Side-chain recognition in an antibody Fv designed against sperm-associated antigen 1-like

The target was sperm-associated antigen 1-like, a protein from the bony vertebrates (Euteleostomi), in a sequence that may represent a single domain. The site was a largely helical surface, where methionine, leucine, valine and tyrosine side chains lay among charged groups and beside short stretches of loop.

Target sequence: MDATALTEREKVLVASREKDKGNEAFKANDYEEAVLYYTRSLSVLPTVAGYNNRAQSEIKLQHWHNALNDCQKVLEMEPDNMKALLRRATVLEQQGNYQNAAEDLRNVLQTEPQNITATV

Starting antibody Fv: VH: EVQLVQSGAEVKKPGESLKISCKGSGYDFARSFTGWVRQMPGKGLEWMGVIYPKYSLTRYSPSFQGQVTISADKSISTAYLQWSSLKASDTAMYYCARLGGLFGVGAYDPDRDVWGKGTTVTVSS VL: QSVLTQPPSASGTPGQRVTISCSGSSSNIGSSDVYWYQQLPGTAPKLFIYRNNERPSGVPDRFSGSKSGTSASLAISGLRSEDEADYYCAALDYSSFQLVFGTGTKVTVL

Residues are numbered sequentially along each chain, without an antibody numbering scheme, and those of the binder are marked heavy or light. All structures and binding outcomes described here were computed, and none was measured.

In the starting model, heavy CDR2 lay along the target from Glu93 to Thr111, while light CDR3 covered the area around target Met82 and Leu86. Each mutant was made from the running best and compared with it.

The replacement light Phe97→Arg, in CDR3, was predicted to be beneficial. The phenylalanine had rested on target Met82, Leu86, Val108 and Leu109. In a shifted pose, the arginine lay against target Met82 and Gln110 and formed hydrogen bonds to the backbone of target Asp80 and Val108. Heavy Tyr55 also settled against target Glu93, while heavy Arg59 lost its bond to the backbone of target Thr111. Arginine carries hydrogen-bond donors at the end of an aliphatic stem, which probably suited a place where exposed carbonyl groups bordered a nonpolar patch. This mutant became the running best.

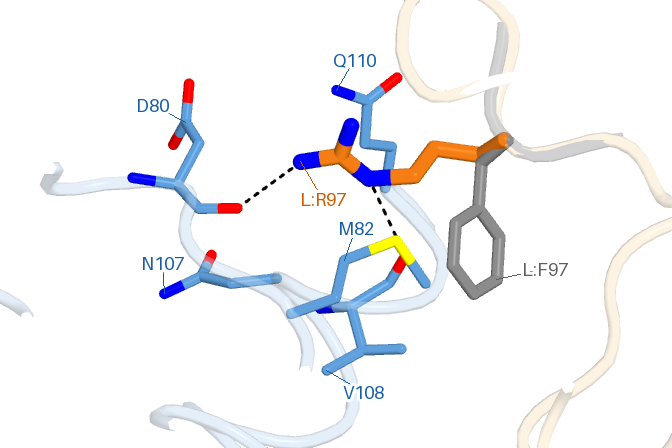
Light Phe97→Arg near target Asp80, Met82, Asn107, Val108 and Gln110, with the old binder laid onto the new pose and the old side chain in gray, the new in orange and target residues in blue. In every panel, a dashed line is a polar contact in that particular model; a bond that most other predictions lack is treated as absent in the text.

Heavy Lys54→Trp, in CDR2, was predicted to be neutral. Lysine and tryptophan both leaned on target Tyr98, and heavy Arg31 gained a hydrogen bond to that residue in the mutant. The much larger indole found no further partner, so its extra surface apparently went unused. The replacement was not kept.

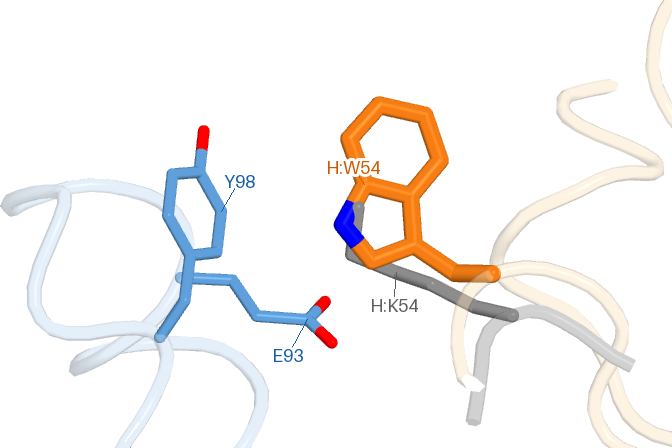
Heavy Lys54→Trp beside target Glu93 and Tyr98.

In heavy CDR3, the prediction for Leu102→Asp was beneficial. The leucine had made no consistent contact with the target, whereas the aspartate sat against target Leu86. The pose moved again, bringing heavy Phe103 onto target Met82 and heavy Ala107 onto target Gln56. A carboxylate is no natural partner for leucine, and it formed no salt bridge with the target, so the gain may have come indirectly from a different seating of the loop. Heavy Asp102 was carried forward with light Arg97.

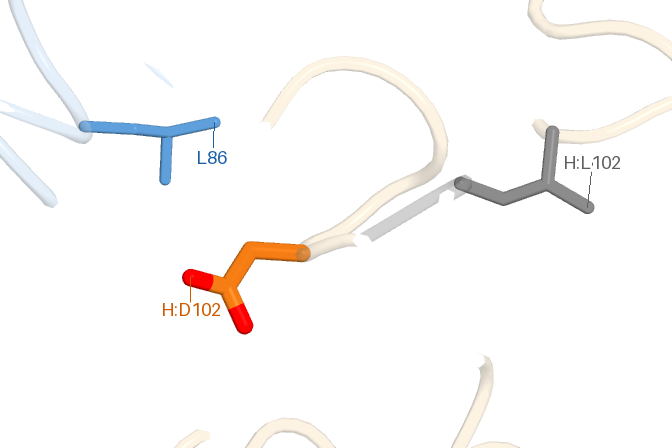
Heavy Leu102→Asp and target Leu86, with the old binder superposed on the new pose.

Heavy Arg31→Lys and heavy Phe33→Trp, made together in CDR1, were predicted to be deleterious. The arginine had lain against target Glu93 in a salt bridge, but the shorter lysine only grazed it. The phenylalanine had spanned target Leu86, Leu105 and Leu109, and the tryptophan lost touch with Leu105. Heavy Phe103 also came away from target Met82 and Leu109, and heavy Ala107 from target Gln56. The bulkier ring may have fitted the leucine cluster poorly and disturbed heavy CDR3, although this mutant could not separate that effect from the lost salt bridge. The running best stood.

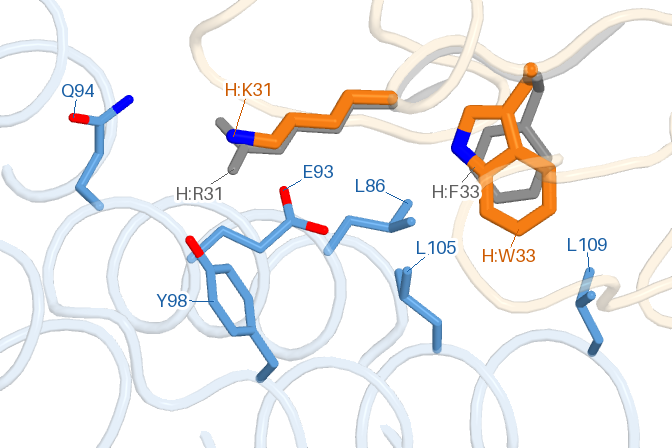
Heavy Arg31→Lys and Phe33→Trp among target Leu86, Glu93, Gln94, Tyr98, Leu105 and Leu109.

When heavy Arg31→Lys was paired with heavy Lys54→Leu, the result was predicted to be beneficial. The salt bridge to target Glu93 again gave way to a glancing contact. Heavy Leu54 took over the packing against target Tyr98, and heavy Val105 gained a contact with target Lys83. Leucine can cover an aromatic ring without bringing a charge alongside it, but tryptophan had offered no advantage there, and the contacts did not clearly explain the gain or assign it to either replacement. The result did make heavy Trp33 the likelier liability in the preceding mutant. Both heavy Lys31 and heavy Leu54 entered the running best.

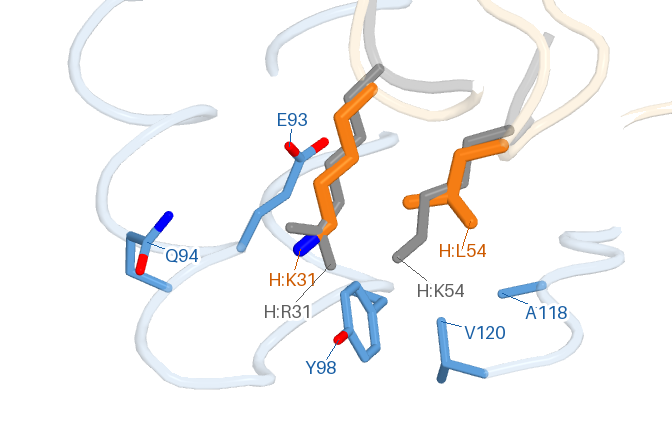
Heavy Arg31→Lys and Lys54→Leu with target Glu93, Gln94, Tyr98, Ala118 and Val120.

The combination of heavy Ser56→Gly and light Arg51→Ser, each in its chain's CDR2, was predicted to be neutral. Neither serine nor glycine at heavy position 56 engaged the target steadily. Light Arg51 had only brushed target Gln56, and serine gave up that marginal contact. With little apparently at stake at either position, the running best was unchanged.

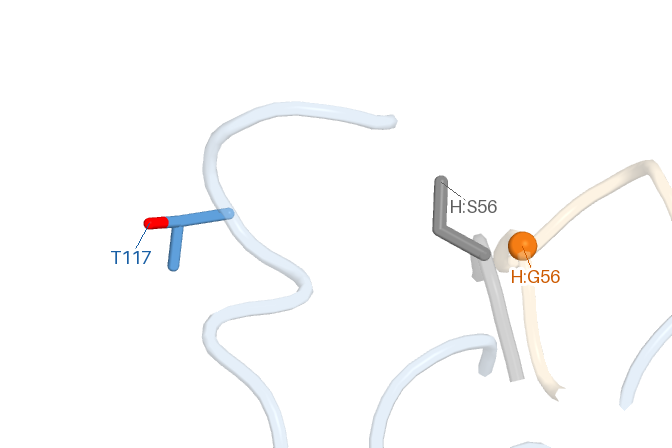
Heavy Ser56→Gly shown with target Thr117.

For heavy Val105→Tyr, in CDR3, the predicted effect was neutral. The valine had nestled against target Met82, Lys83 and Leu86, while the tyrosine held no lasting contact, and heavy Phe103 left target Leu109. Such a loss of packing might have been expected to carry a cost, and the contacts did not reveal why it was tolerated. Valine was retained.

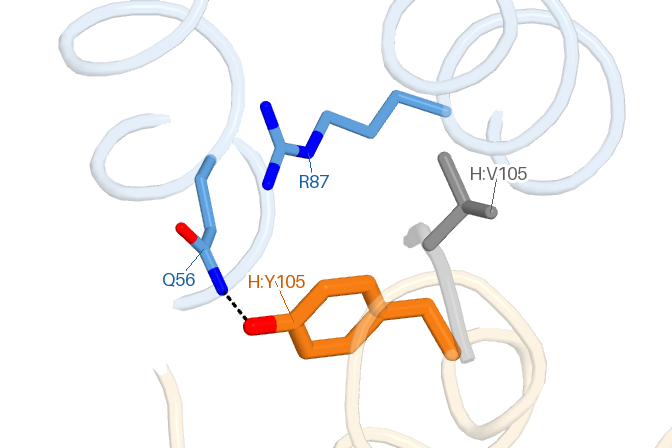
Heavy Val105→Tyr with target Gln56 and Arg87, the old binder overlaid on the new pose.

A mutant carrying light Tyr94→Phe and light Arg97→Phe was predicted to be deleterious. At light position 94, phenylalanine preserved the tyrosine's contact with target Met82 and added target Lys83. At light position 97, the arginine had by now been bonding to the backbone of target Asn107 and Val108, and phenylalanine exchanged those bonds for its original nonpolar contacts with target Met82, Leu86, Val108 and Leu109. As the pose shifted, target Leu109 gained heavy Leu57 and lost heavy Phe103, and heavy Val105 parted from target Lys83. Since the opposite replacement at light position 97 had been favorable on its own, the missing backbone bonds were the likeliest cause, though a share for light Phe94 could not be excluded. Neither replacement was kept.

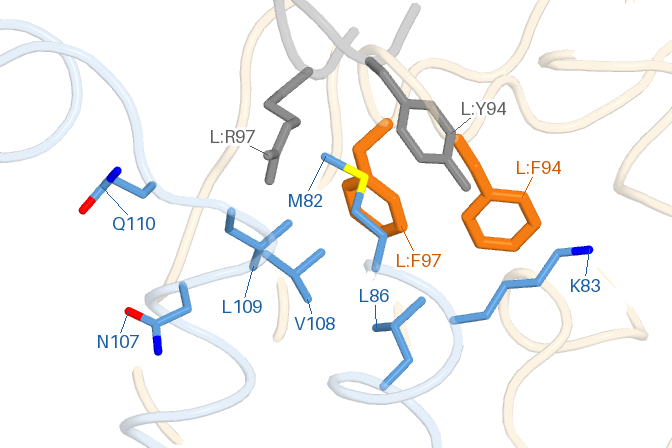
Light Tyr94→Phe and Arg97→Phe with target Met82, Lys83, Leu86 and Asn107 through Gln110.

Light Arg51→Tyr was predicted to be neutral. The arginine's faint touch on target Gln56 disappeared, and the aromatic ring found no stable partner. As with serine, the position seemed too peripheral for charge or size to matter much, and arginine stayed.

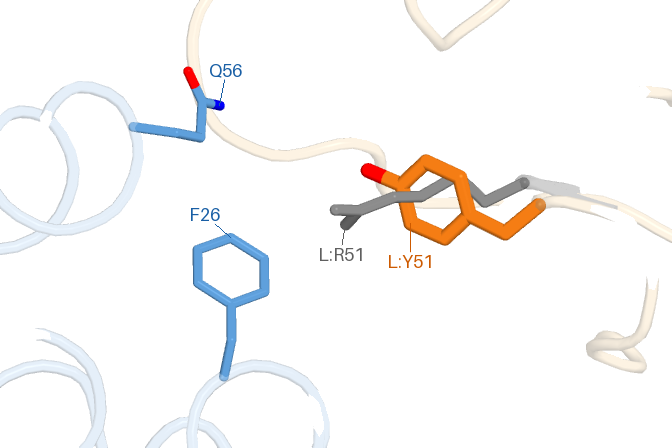
Light Arg51→Tyr shown with target Phe26 and Gln56.

Made alone, heavy Ser56→Gly gave a neutral prediction. The position had no persistent contact before or after, although heavy Val105 slipped away from target Lys83. Whatever backbone freedom glycine added brought no evident advantage, and the running best kept its serine.

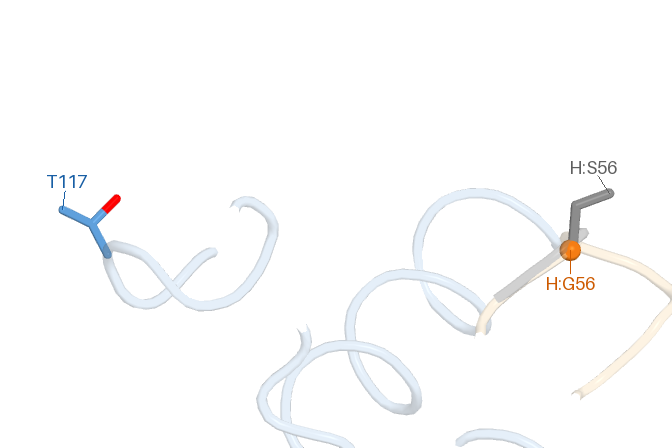
The replacement heavy Ser56→Gly, drawn with target Thr117.

Heavy Asp102→Tyr was predicted to be neutral in effect. The aspartate's contact with target Leu86 was replaced by a slight touch on target Met82, and heavy Val105 withdrew from target Lys83 and Leu86. That an uncharged ring did about as well suggested that the earlier gain over leucine required neither the negative charge nor the contact with target Leu86. Aspartate and tyrosine both have polar ends that tolerate solvent, which may have mattered, but the contacts left the question open. Aspartate remained.

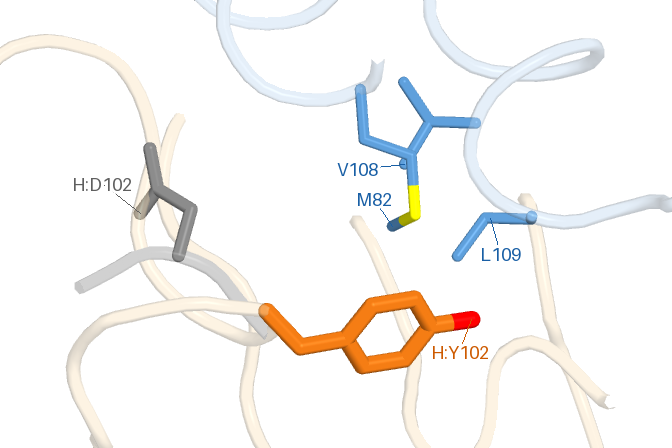
Heavy Asp102→Tyr with target Met82, Val108 and Leu109, the old binder placed on the new pose.

Together, heavy Tyr55→Phe and light Arg97→Gly were predicted to be strongly deleterious. The phenylalanine still lay on target Tyr98, Ala101, Ala102 and Leu105, but without the hydroxyl it lost both the hydrogen bond and the packing with target Glu93. Glycine removed the arginine's bonds to the target backbone and only skimmed target Met82, Val108, Leu109 and Gln110. The pose changed, with heavy Leu54 leaving target Tyr98 and heavy Leu57 reaching target Leu109. Removing polar anchors from both chains at once plausibly accounted for the size of the penalty, but their shares could not be separated. The mutant was discarded.

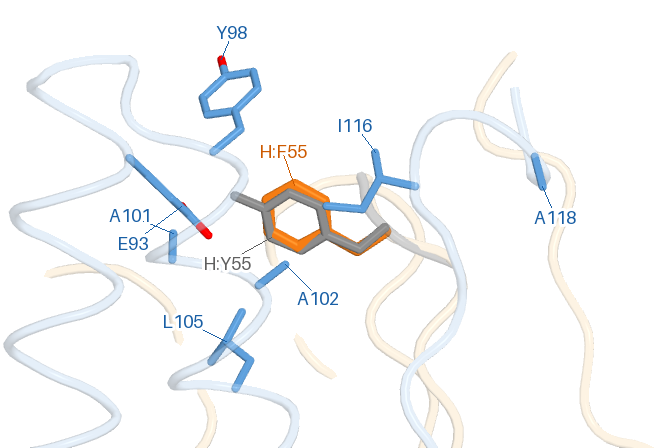
Heavy Tyr55→Phe with target residues including Glu93, Tyr98, Ala101, Ala102 and Leu105.

The single replacement heavy Tyr55→Asn was predicted to be severely deleterious. The tyrosine had joined a hydrogen bond to target Glu93 with broad packing on target Tyr98, Ala101, Ala102 and Leu105. The mutant could not be placed on the target with confidence, so its contacts were unknown. Asparagine can donate hydrogen bonds, but it presumably lacked the reach and the flat surface to do the tyrosine's work. Tyrosine was kept.

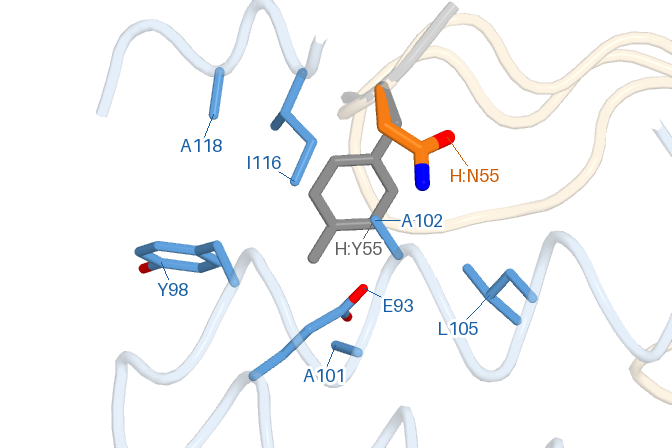
Heavy Tyr55→Asn, laid onto the earlier design's pose, with target residues including Glu93, Tyr98, Ala101, Ala102 and Leu105.

In the same loop, the prediction for heavy Tyr52→Leu was strongly deleterious. This tyrosine had also hydrogen-bonded to target Glu93, while resting against that residue and target Leu105. No reliable arrangement of the complex emerged for the mutant. Leucine retains nonpolar bulk but has neither ring nor hydroxyl, which suggested that hydrophobicity alone was insufficient here. The running best was left as it was.

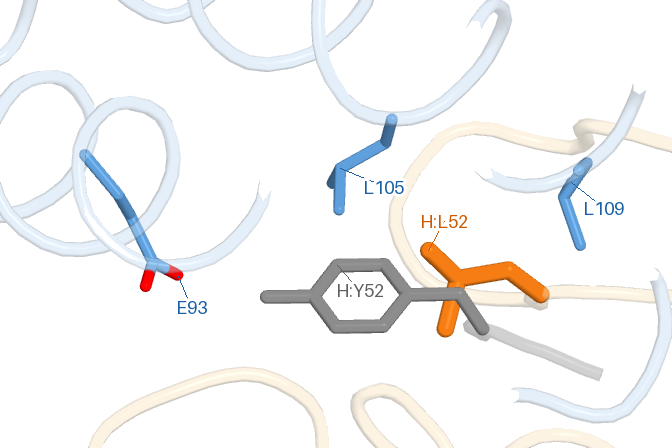
Heavy Tyr52→Leu with target Glu93, Leu105 and Leu109.

Heavy Arg59→Met, combined with Asp33→Trp in light CDR1, was predicted to be highly deleterious. Methionine maintained the arginine's packing against target Leu109 but could not reproduce its hydrogen bonds to the backbone of target Leu109 and Gln110. Light Asp33 had formed a salt bridge with target Lys83, whereas tryptophan made no sustained contact. Heavy Val105 also lost target Lys83 and Leu86. Each replacement traded a matched polar interaction for nonpolar bulk, and either or both could have caused the decline. Neither was adopted.

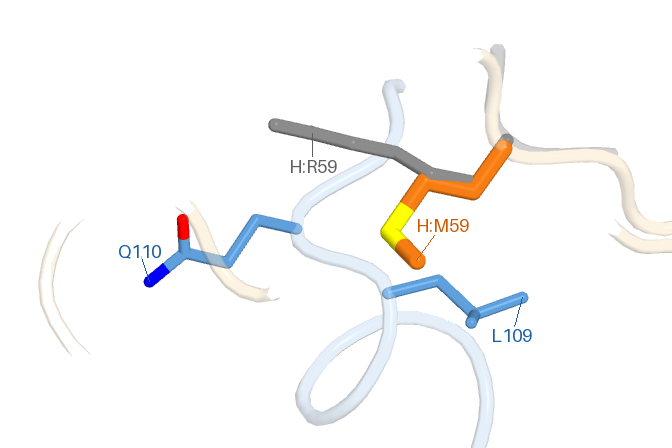
Heavy Arg59→Met beside target Leu109 and Gln110.

The best design overall therefore carried light Phe97→Arg with heavy Arg31→Lys, Lys54→Leu and Leu102→Asp. It was predicted to be far better than the starting Fv, and its interface was modelled with confidence.

Final sequence: VH: EVQLVQSGAEVKKPGESLKISCKGSGYDFAKSFTGWVRQMPGKGLEWMGVIYPLYSLTRYSPSFQGQVTISADKSISTAYLQWSSLKASDTAMYYCARLGGDFGVGAYDPDRDVWGKGTTVTVSS VL: QSVLTQPPSASGTPGQRVTISCSGSSSNIGSSDVYWYQQLPGTAPKLFIYRNNERPSGVPDRFSGSKSGTSASLAISGLRSEDEADYYCAALDYSSRQLVFGTGTKVTVL

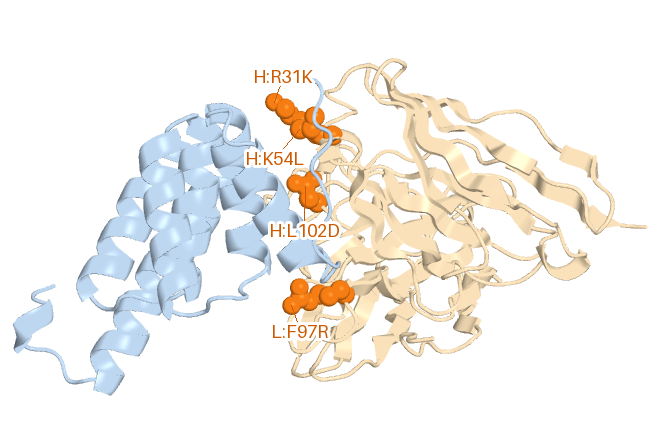
The whole final complex, with the target in pale blue, the binder in pale orange and the side chains that differ from the start as orange spheres.

Against this target, the predictions favored a binder that covered the nonpolar center of the site and satisfied the polar groups around it. The clearest preference was for tyrosine at heavy positions 52 and 55, where the rings lay on target Leu105 and the hydroxyls could reach target Glu93. Arginine was favored over phenylalanine at light position 97, where it bonded to the target backbone at Asn107 and Val108. Evidence from paired replacements also supported keeping heavy Arg59 against the target backbone at Leu109 and Gln110, light Asp33 opposite target Lys83, and heavy Phe33 on the leucine cluster. Heavy Lys31 and Leu54 were favored as a pair.

The predictions were more permissive elsewhere. Heavy position 102 did better with aspartate than leucine and accepted tyrosine about equally, while heavy positions 56 and 105 and light position 51 tolerated what was tried. They argued against shortening the tyrosines at heavy positions 52 and 55, probably against enlarging heavy Phe33, and against exchanging the polar anchors around the nonpolar patch for glycine or hydrophobic side chains.